The surface covered by this minibinder lies on a V4R-domain protein, the hydrocarbon binding protein from Syntrophoarchaeum. It is built mostly from helices, and its character is mixed: a broad greasy patch rich in leucine, valine and alanine, with acidic and basic side chains around it. The binder lays three helices and their connecting loops against it. Both the structures and the binding outcomes described here were computed, not measured in a laboratory.

Target sequence: MLELYGSGLLLKTLMDVVADVCGPKEANRIAYKAGEEIGARVTDKLLPETDPEKALRTLAEYVRPYLYIQVKRKKESGGVTEFEVSYPRCMIRTISRGAVPGPLCRAKAGWIESALMGMTGLQVKMETDRIQADKNICYGRIIFG
Starting binder sequence: NFYDKFEERIKNLPDVSEEEKKRFLKSWKKIKKKILKIFKESEEAYKKPGFFIELMKEIVSLL

The two are predicted to dock like this:
Amino acid sequence: MLELYGSGLLLKTLMDVVADVCGPKEANRIAYKAGEEIGARVTDKLLPETDPEKALRTLAEYVRPYLYIQVKRKKESGGVTEFEVSYPRCMIRTISRGAVPGPLCRAKAGWIESALMGMTGLQVKMETDRIQADKNICYGRIIFG
Amino acid sequence: NFYDKFEERIKNLPDVSEEEKKRFLKSWKKIKKKILKIFKESEEAYKKPGFFIELMKEIVSLL
């Protein structure tokens, strides 16, 4: 348990101070950019996968120690593939003690978008729809195309 | 300054043992030294967005 908090607490503390020094908007921008850059590195370890669903499931297994991505529904329309997802376990929510959303949630978005884009070659957008920190779950969508 | 604020926040983390705080500060010291060399030890390095991006990348490498 404490090791799960280890480097995560450093990240949380860093972003709290960045928000204090630069403001919350700039902290969000910085976190998102860092997430993008870090997410690109995971594609050095995962094989290319052009099918959006297989790519998402592969990534979900890869990140399972840190983030549980539960795919609820798939929608396809006009070349766009959308997955409704939930996050019943999330290290960010845990280290933040439920104080979400914050800059690390933006880093998560950048990370996931960059990793899935690297795997599929498709444009990827992650949206957060609902946060229920008191019930230990968040809901969102991951959109390819 | 930013470095002092960050270290003070770590020292005051709630529900974290003193042993764990010491471990965090030791890791931070190594990361701080590395990042400052990248930015040529500029006194205003922390004002550049790239500085924080590199810090996040180094901290994530500990995960």

In the starting model, the binder's first helix set F2 and F6 against the target's L14 and V17, while its R9 formed salt bridges with the target's D16 and D20. From the second helix, F24 met G6, L9 and L10 of the target. The third helix supplied most of the remaining contact: F52, L55, M56, I59 and V60 lay on greasy target residues, and K57 paired with the target's E37. At the binder's end, L63 touched the target's S7, and its backbone hydrogen-bonded to Y66. This design was the first current lead.

The first variant carried the substitution L13S, in the loop after helix 1. Its interface with the target was predicted to bind no differently, so the current lead stood. L13 had made only slight contact with the target's T13, and S13 made no steady contact at all. Exchanging a greasy side chain for a small polar one probably mattered little because so little rested on it.

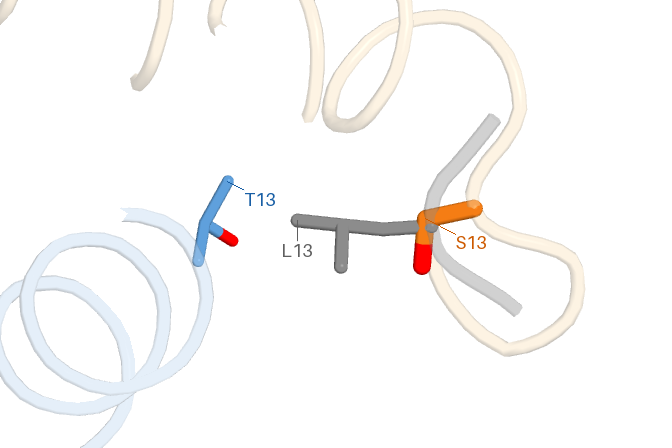
L13S beside the target's T13, with the old side chain in gray, the new one in orange and the target's residue in blue. Dashes in these pictures mark polar contacts in a single prediction; the text counts only contacts that most of the models share.

The next variant carried L63F, at the binder's last residue. It was predicted to bind the target more avidly than the current lead, and it took over that role. L63 had touched S7 and made a backbone hydrogen bond to Y66; F63 gave up that bond but lay against the target's L4, S7, G8 and Y66. The larger aromatic side chain likely gained by covering more of this mostly nonpolar site.

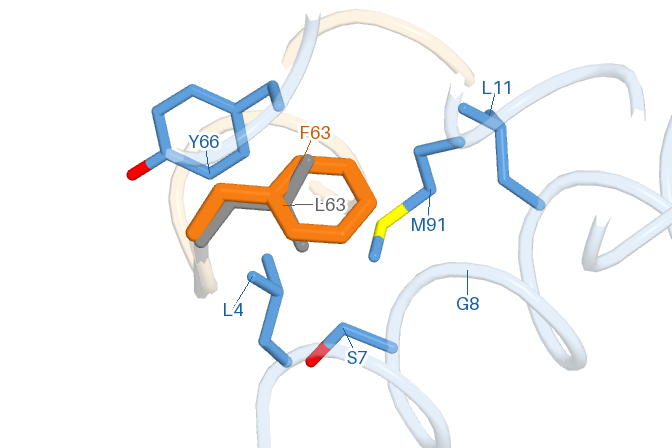
L63F among the target's L4, S7, G8, L11, Y66 and M91.

Two substitutions then came together: F52W in helix 3 and F63Y at the end of the chain. The variant's predicted affinity for the target was lower, and the current lead was kept. In that lead, F52 lay on the target's V18, C22 and I30, and F63 on L4, S7, G8 and Y66. The model of the variant was too uncertain for its new contacts to be read, so neither the cause nor the share of each substitution could be settled.

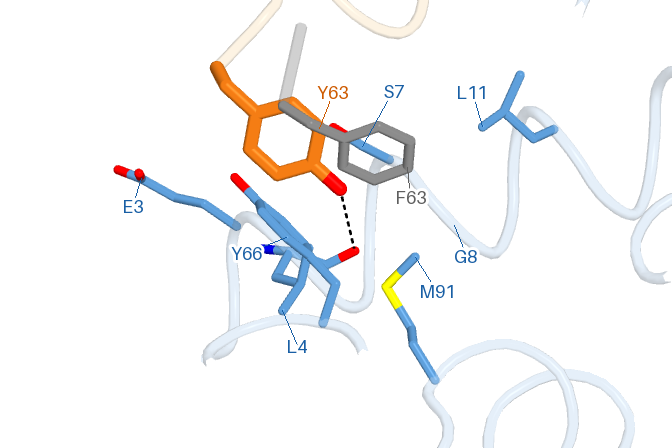
F63Y among the target's E3, L4, S7, G8, L11, Y66 and M91.

The following variant changed the binder by M56H, in the middle of helix 3. The predicted consequence for binding was severe impairment, and the substitution was dropped. M56 had reached the target's L11, M15, A31 and A34, a wholly nonpolar set. No trustworthy arrangement emerged for H56, but a polar imidazole is plausibly a poor replacement for a flexible, greasy side chain in such surroundings.

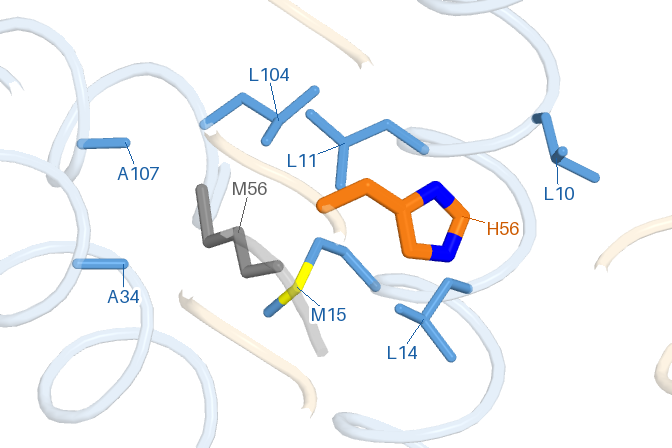
M56H among the target's L10, L11, L14, M15, A34, L104 and A107.

R9N in helix 1 and F24L in helix 2 were tried as a pair. Together they were predicted to leave the binder a stronger binder of the target, and both passed into the current lead. N9 kept the contact with the target's V17 but lost the salt bridges that R9 had made with D16 and D20. L24 held on to G6 and L9 and added L10, while the binder's F6 let go of L10. One change removed charge pairing and the other reshaped a greasy contact; the gain cannot be assigned to either.

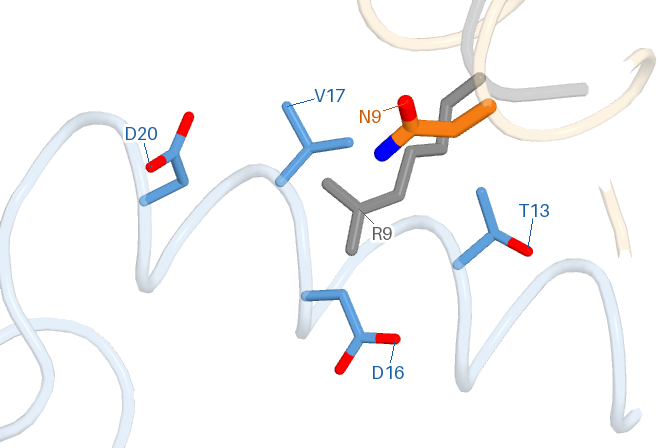
R9N among the target's T13, D16, V17 and D20.

Another pair followed: N9R, which restored the arginine in helix 1, and L55V in helix 3. Versus the current lead, this variant was predicted to bind better, and it became the new one. R9 now touched T13, D16 and V17 and formed a salt bridge with D20, whereas N9 had met only V17. V55 kept the contact with the target's L14 that L55 had made. The recovered charge pairing is a plausible contributor, but L55V was never tested apart from it.

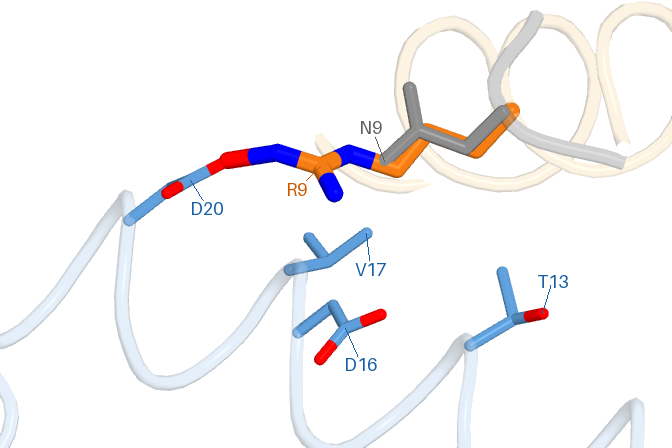
N9R among the target's T13, D16, V17 and D20.

The variant with F2T altered the start of helix 1. Its interface with the target was predicted to bind worse, and F2 was retained. The phenylalanine had rested on the target's L14 and V17; T2 made only slight contact with V17 and V21. F6 picked up V17, but V60 lost L11. A small, partly polar side chain probably could not replace the greasy area that the aromatic ring had covered.

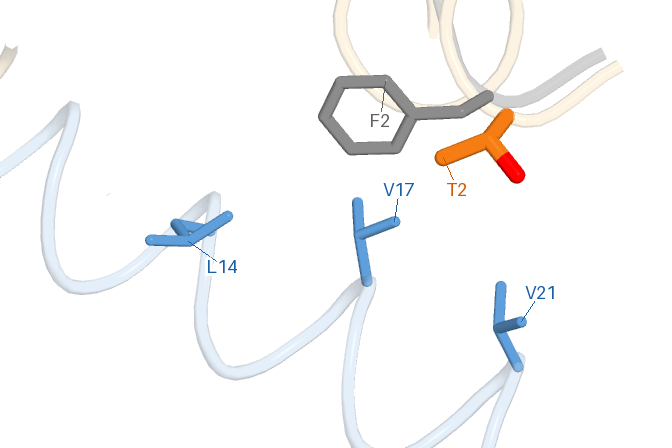
F2T among the target's L14, V17 and V21.

D15E lengthened an acidic side chain in the loop between helices 1 and 2. The variant was predicted to bind the target as avidly as the current lead, which therefore stayed unchanged. D15 had formed a salt bridge with the target's R97 and also lay against it; E15 kept the salt bridge but not the additional contact. Preserving the negative charge opposite an arginine probably accounts for the even result.

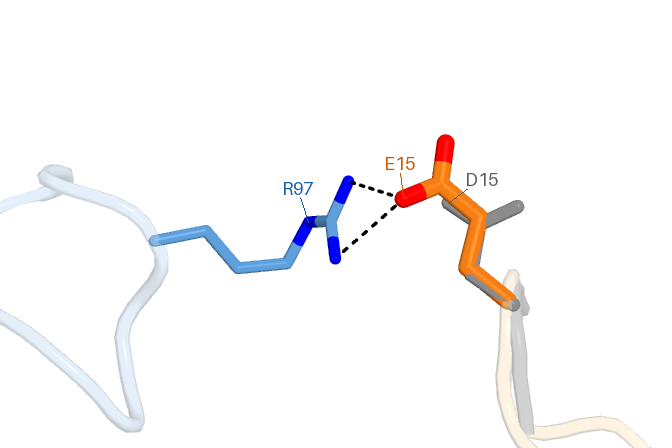
D15E beside the target's R97.

With E20I, an acidic residue of helix 2 became a greasy one. The variant's predicted affinity was lower, and E20 remained. E20 had lain against the target's L2, while I20 found no steady partner. Elsewhere M56 gained M15 and A31, but R9 lost its contact with D16 and L24 lost L10. Greasiness alone apparently brought no benefit where the new side chain had nothing to rest on.

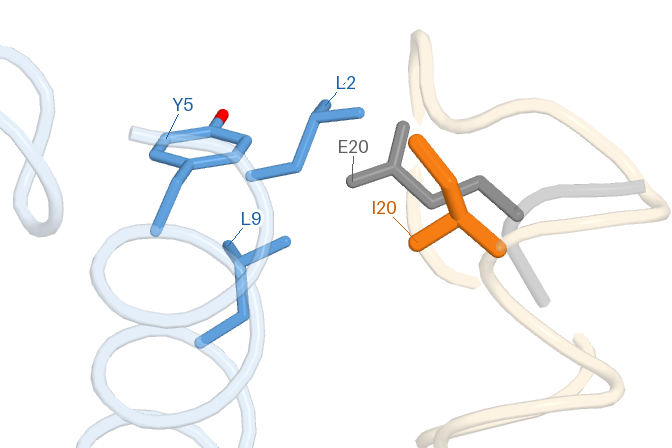
E20I among the target's L2, Y5 and L9.

D15G in the first loop and K57Y in helix 3 were introduced together. For this variant the predicted effect on binding was severe impairment, and neither substitution was kept. G15 lost the salt bridge to the target's R97, leaving only slight contact. Y57 lost both the salt bridge with E37 and the contact with I38, and lay on R41 instead. Although E54 gained a salt bridge with R41, two charge pairs had gone, a likely reason for the fall; which loss cost more is unknown.

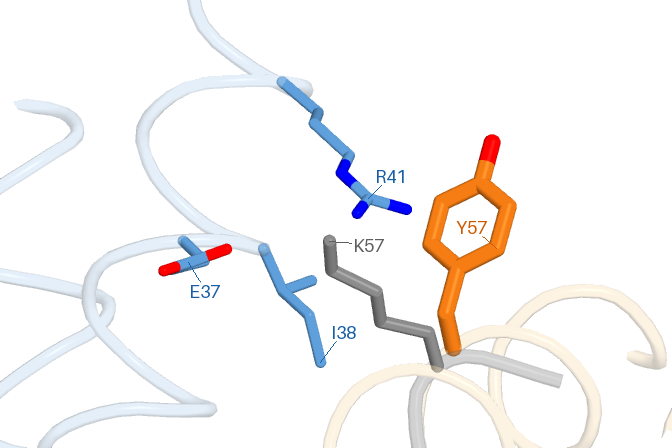
K57Y among the target's E37, I38 and R41.

F63Y was next tried by itself at the end of the chain. It was predicted to leave a weaker binder of the target, and F63 stayed. Y63 still touched L4, S7 and Y66, and its side chain hydrogen-bonded to the backbone of L4 and G8, but the greasy contact with M91 disappeared. The added hydrogen bonds evidently did not compensate in the prediction, perhaps because a polar hydroxyl group suits this largely nonpolar site less well.

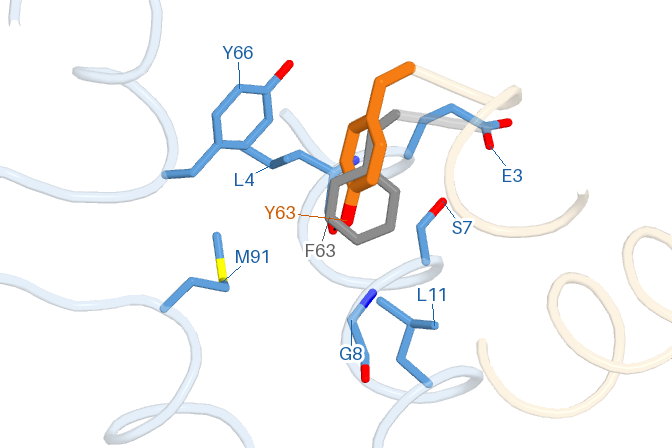
F63Y among the target's E3, L4, S7, G8, L11, Y66 and M91.

L24M replaced one greasy side chain of helix 2 with another. Versus the current lead, the variant was predicted to bind better, and M24 was carried forward. L24 had touched the target's G6, L9 and L10; M24 kept the two leucines and gave up the glycine. M56 also regained M15 and A31, while R9 lost contact with D16. Methionine's flexible, unbranched chain may have suited the leucines better.

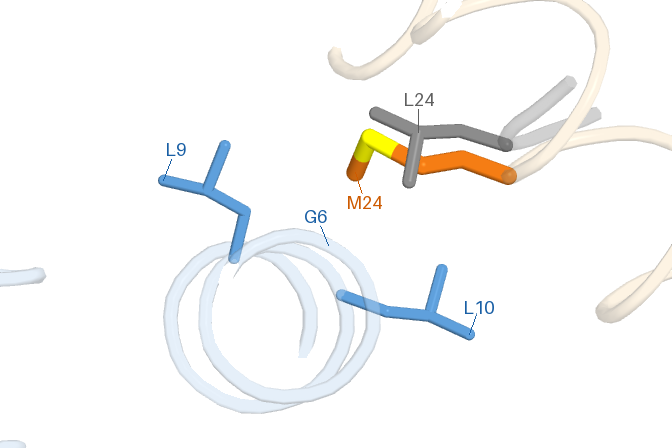
L24M among the target's G6, L9 and L10.

E20I was then repeated, now with M24 in the background. This time the interface with the target was predicted to bind no differently, and the current lead was left as it was. E20 had been only grazing L2 and G6 here, and I20 settled on the target's Y5. The binder's R23 also gained a salt bridge with E3. With a weak contact replaced by a modest greasy one, there was probably less to lose than before, though still no predicted gain.

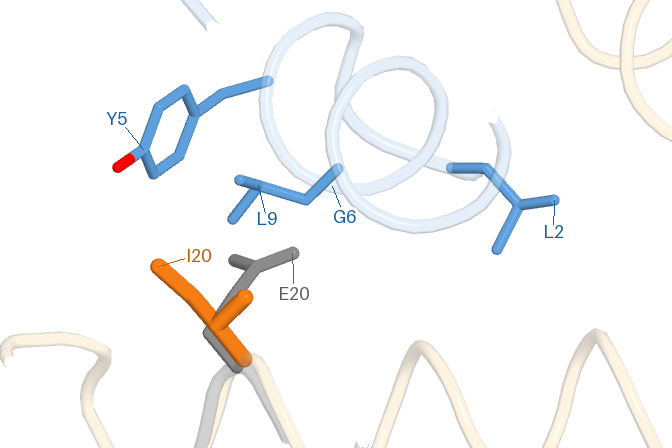
E20I among the target's L2, Y5, G6 and L9.

V16I in the first loop and M24F in helix 2 formed the next pair. The variant was predicted to bind the target far less avidly than the current lead, so both were discarded. I16 kept V16's contact with L9. F24, by contrast, exchanged M24's contact with L9 for one with G6, while keeping L10. F6 lost L10, and P14 lost its backbone hydrogen bond to R97. The bulky, stiffer ring at position 24 may have disturbed the fit, but V16I cannot be excluded as a cause.

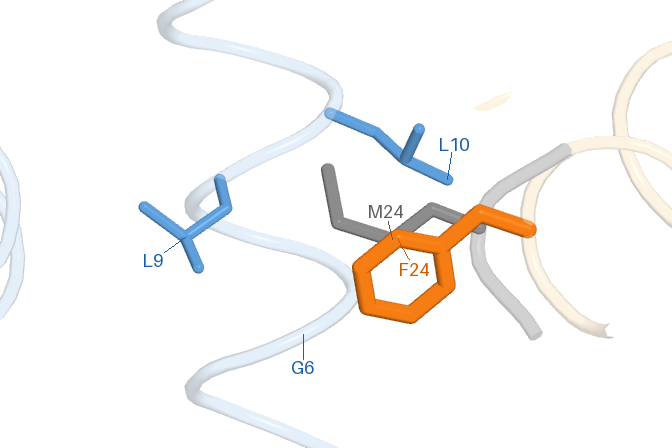
M24F among the target's G6, L9 and L10.

I59L moved a branch point within a greasy side chain of helix 3. The variant's predicted affinity was lower, and I59 was kept. I59 had covered the target's L10, L11 and L14; L59 kept the first two but exchanged L14 for S7. The whole binder shifted, with F52 losing V18 and I30, and I53 losing K33. Equal greasiness was evidently not enough, and the difference in shape is the likeliest reason.

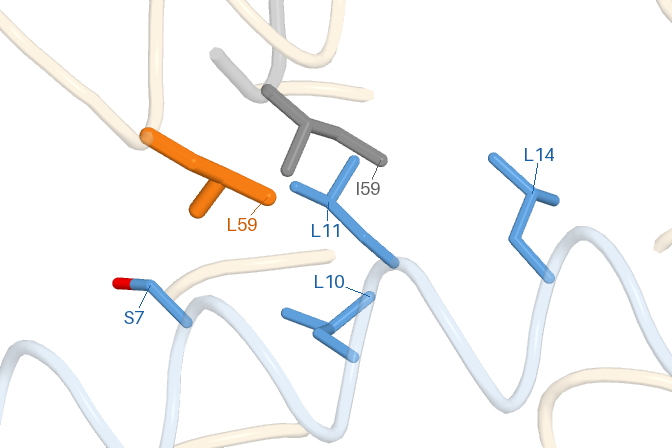
I59L among the target's S7, L10, L11 and L14.

K5L in helix 1 was combined with M56H in helix 3. The predicted result for binding was impairment, and the current lead was unchanged. Residue 5 only grazed V17 and V21, whether lysine or leucine. H56 kept L11 and gained I38, but lost M56's contacts with L14, M15, A31 and A34. That loss of greasy contact is the more likely cause, in keeping with the earlier result for M56H alone.

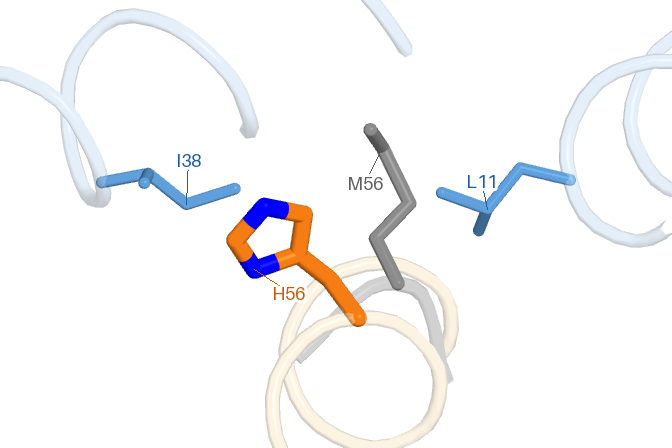
M56H beside the target's L11 and I38, with the old binder laid onto the new pose.

F52Y added a hydroxyl group to an aromatic residue of helix 3. The variant was predicted to be a stronger binder of the target, and Y52 entered the current lead. F52 had been resting on V18 and I30; Y52 kept both and also touched C22. Retaining the aromatic ring probably preserved the greasy contact, but no hydrogen bond from the new hydroxyl appeared, so the contacts explain the improvement only in part.

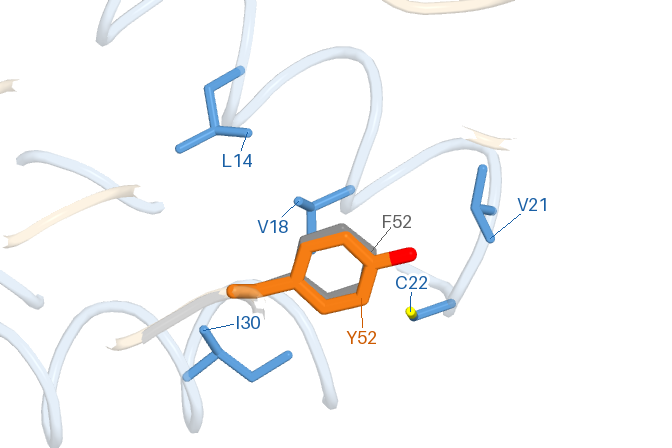
F52Y among the target's L14, V18, V21, C22 and I30.

That last variant was the best design overall, with predicted binding far stronger than that of the starting binder. It differs from the start by F24M, F52Y, L55V and L63F.

Final binder sequence: NFYDKFEERIKNLPDVSEEEKKRMLKSWKKIKKKILKIFKESEEAYKKPGFYIEVMKEIVSLF

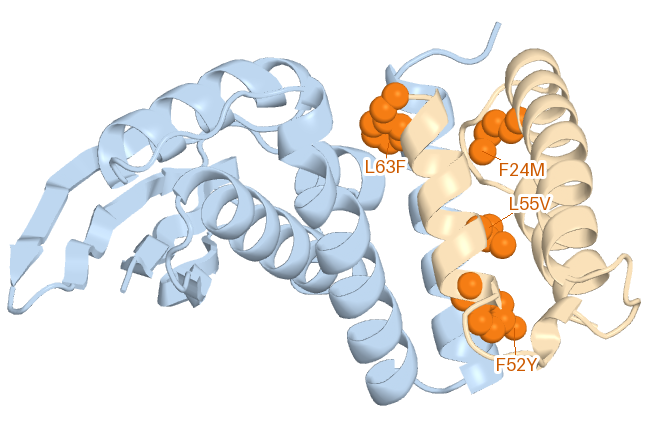
The whole final complex, with the target in pale blue, the binder in pale orange and the side chains that differ from the start as orange spheres.

Taken together, the predictions favor a binder that covers this target's greasy helices closely and places charge only where an opposite charge awaits it. At position 2, a large aromatic side chain is favored over a small polar one against L14 and V17. Position 56 calls for a flexible, greasy side chain such as methionine among L11, L14, M15, A31 and A34; histidine did poorly both times. Position 59 favors isoleucine over leucine, so shape matters as well as greasiness. At position 63, phenylalanine did better than leucine or tyrosine, whereas position 52 accepted tyrosine's hydroxyl. Position 24 favors methionine over leucine; phenylalanine looks less suitable, though it was never compared in isolation.

Around the greasy patch, an acidic residue at position 15 suits R97, and aspartate and glutamate served equally well. Lysine at position 57 suits E37, and arginine at position 9 suits D20, but the evidence for both comes from paired substitutions and remains tentative. Positions 13 and 20 offer little to gain from the changes tried. What the predictions advise against is putting polar groups into the greasy center, giving up charge pairs at the rim, and assuming that side chains of similar greasiness are interchangeable.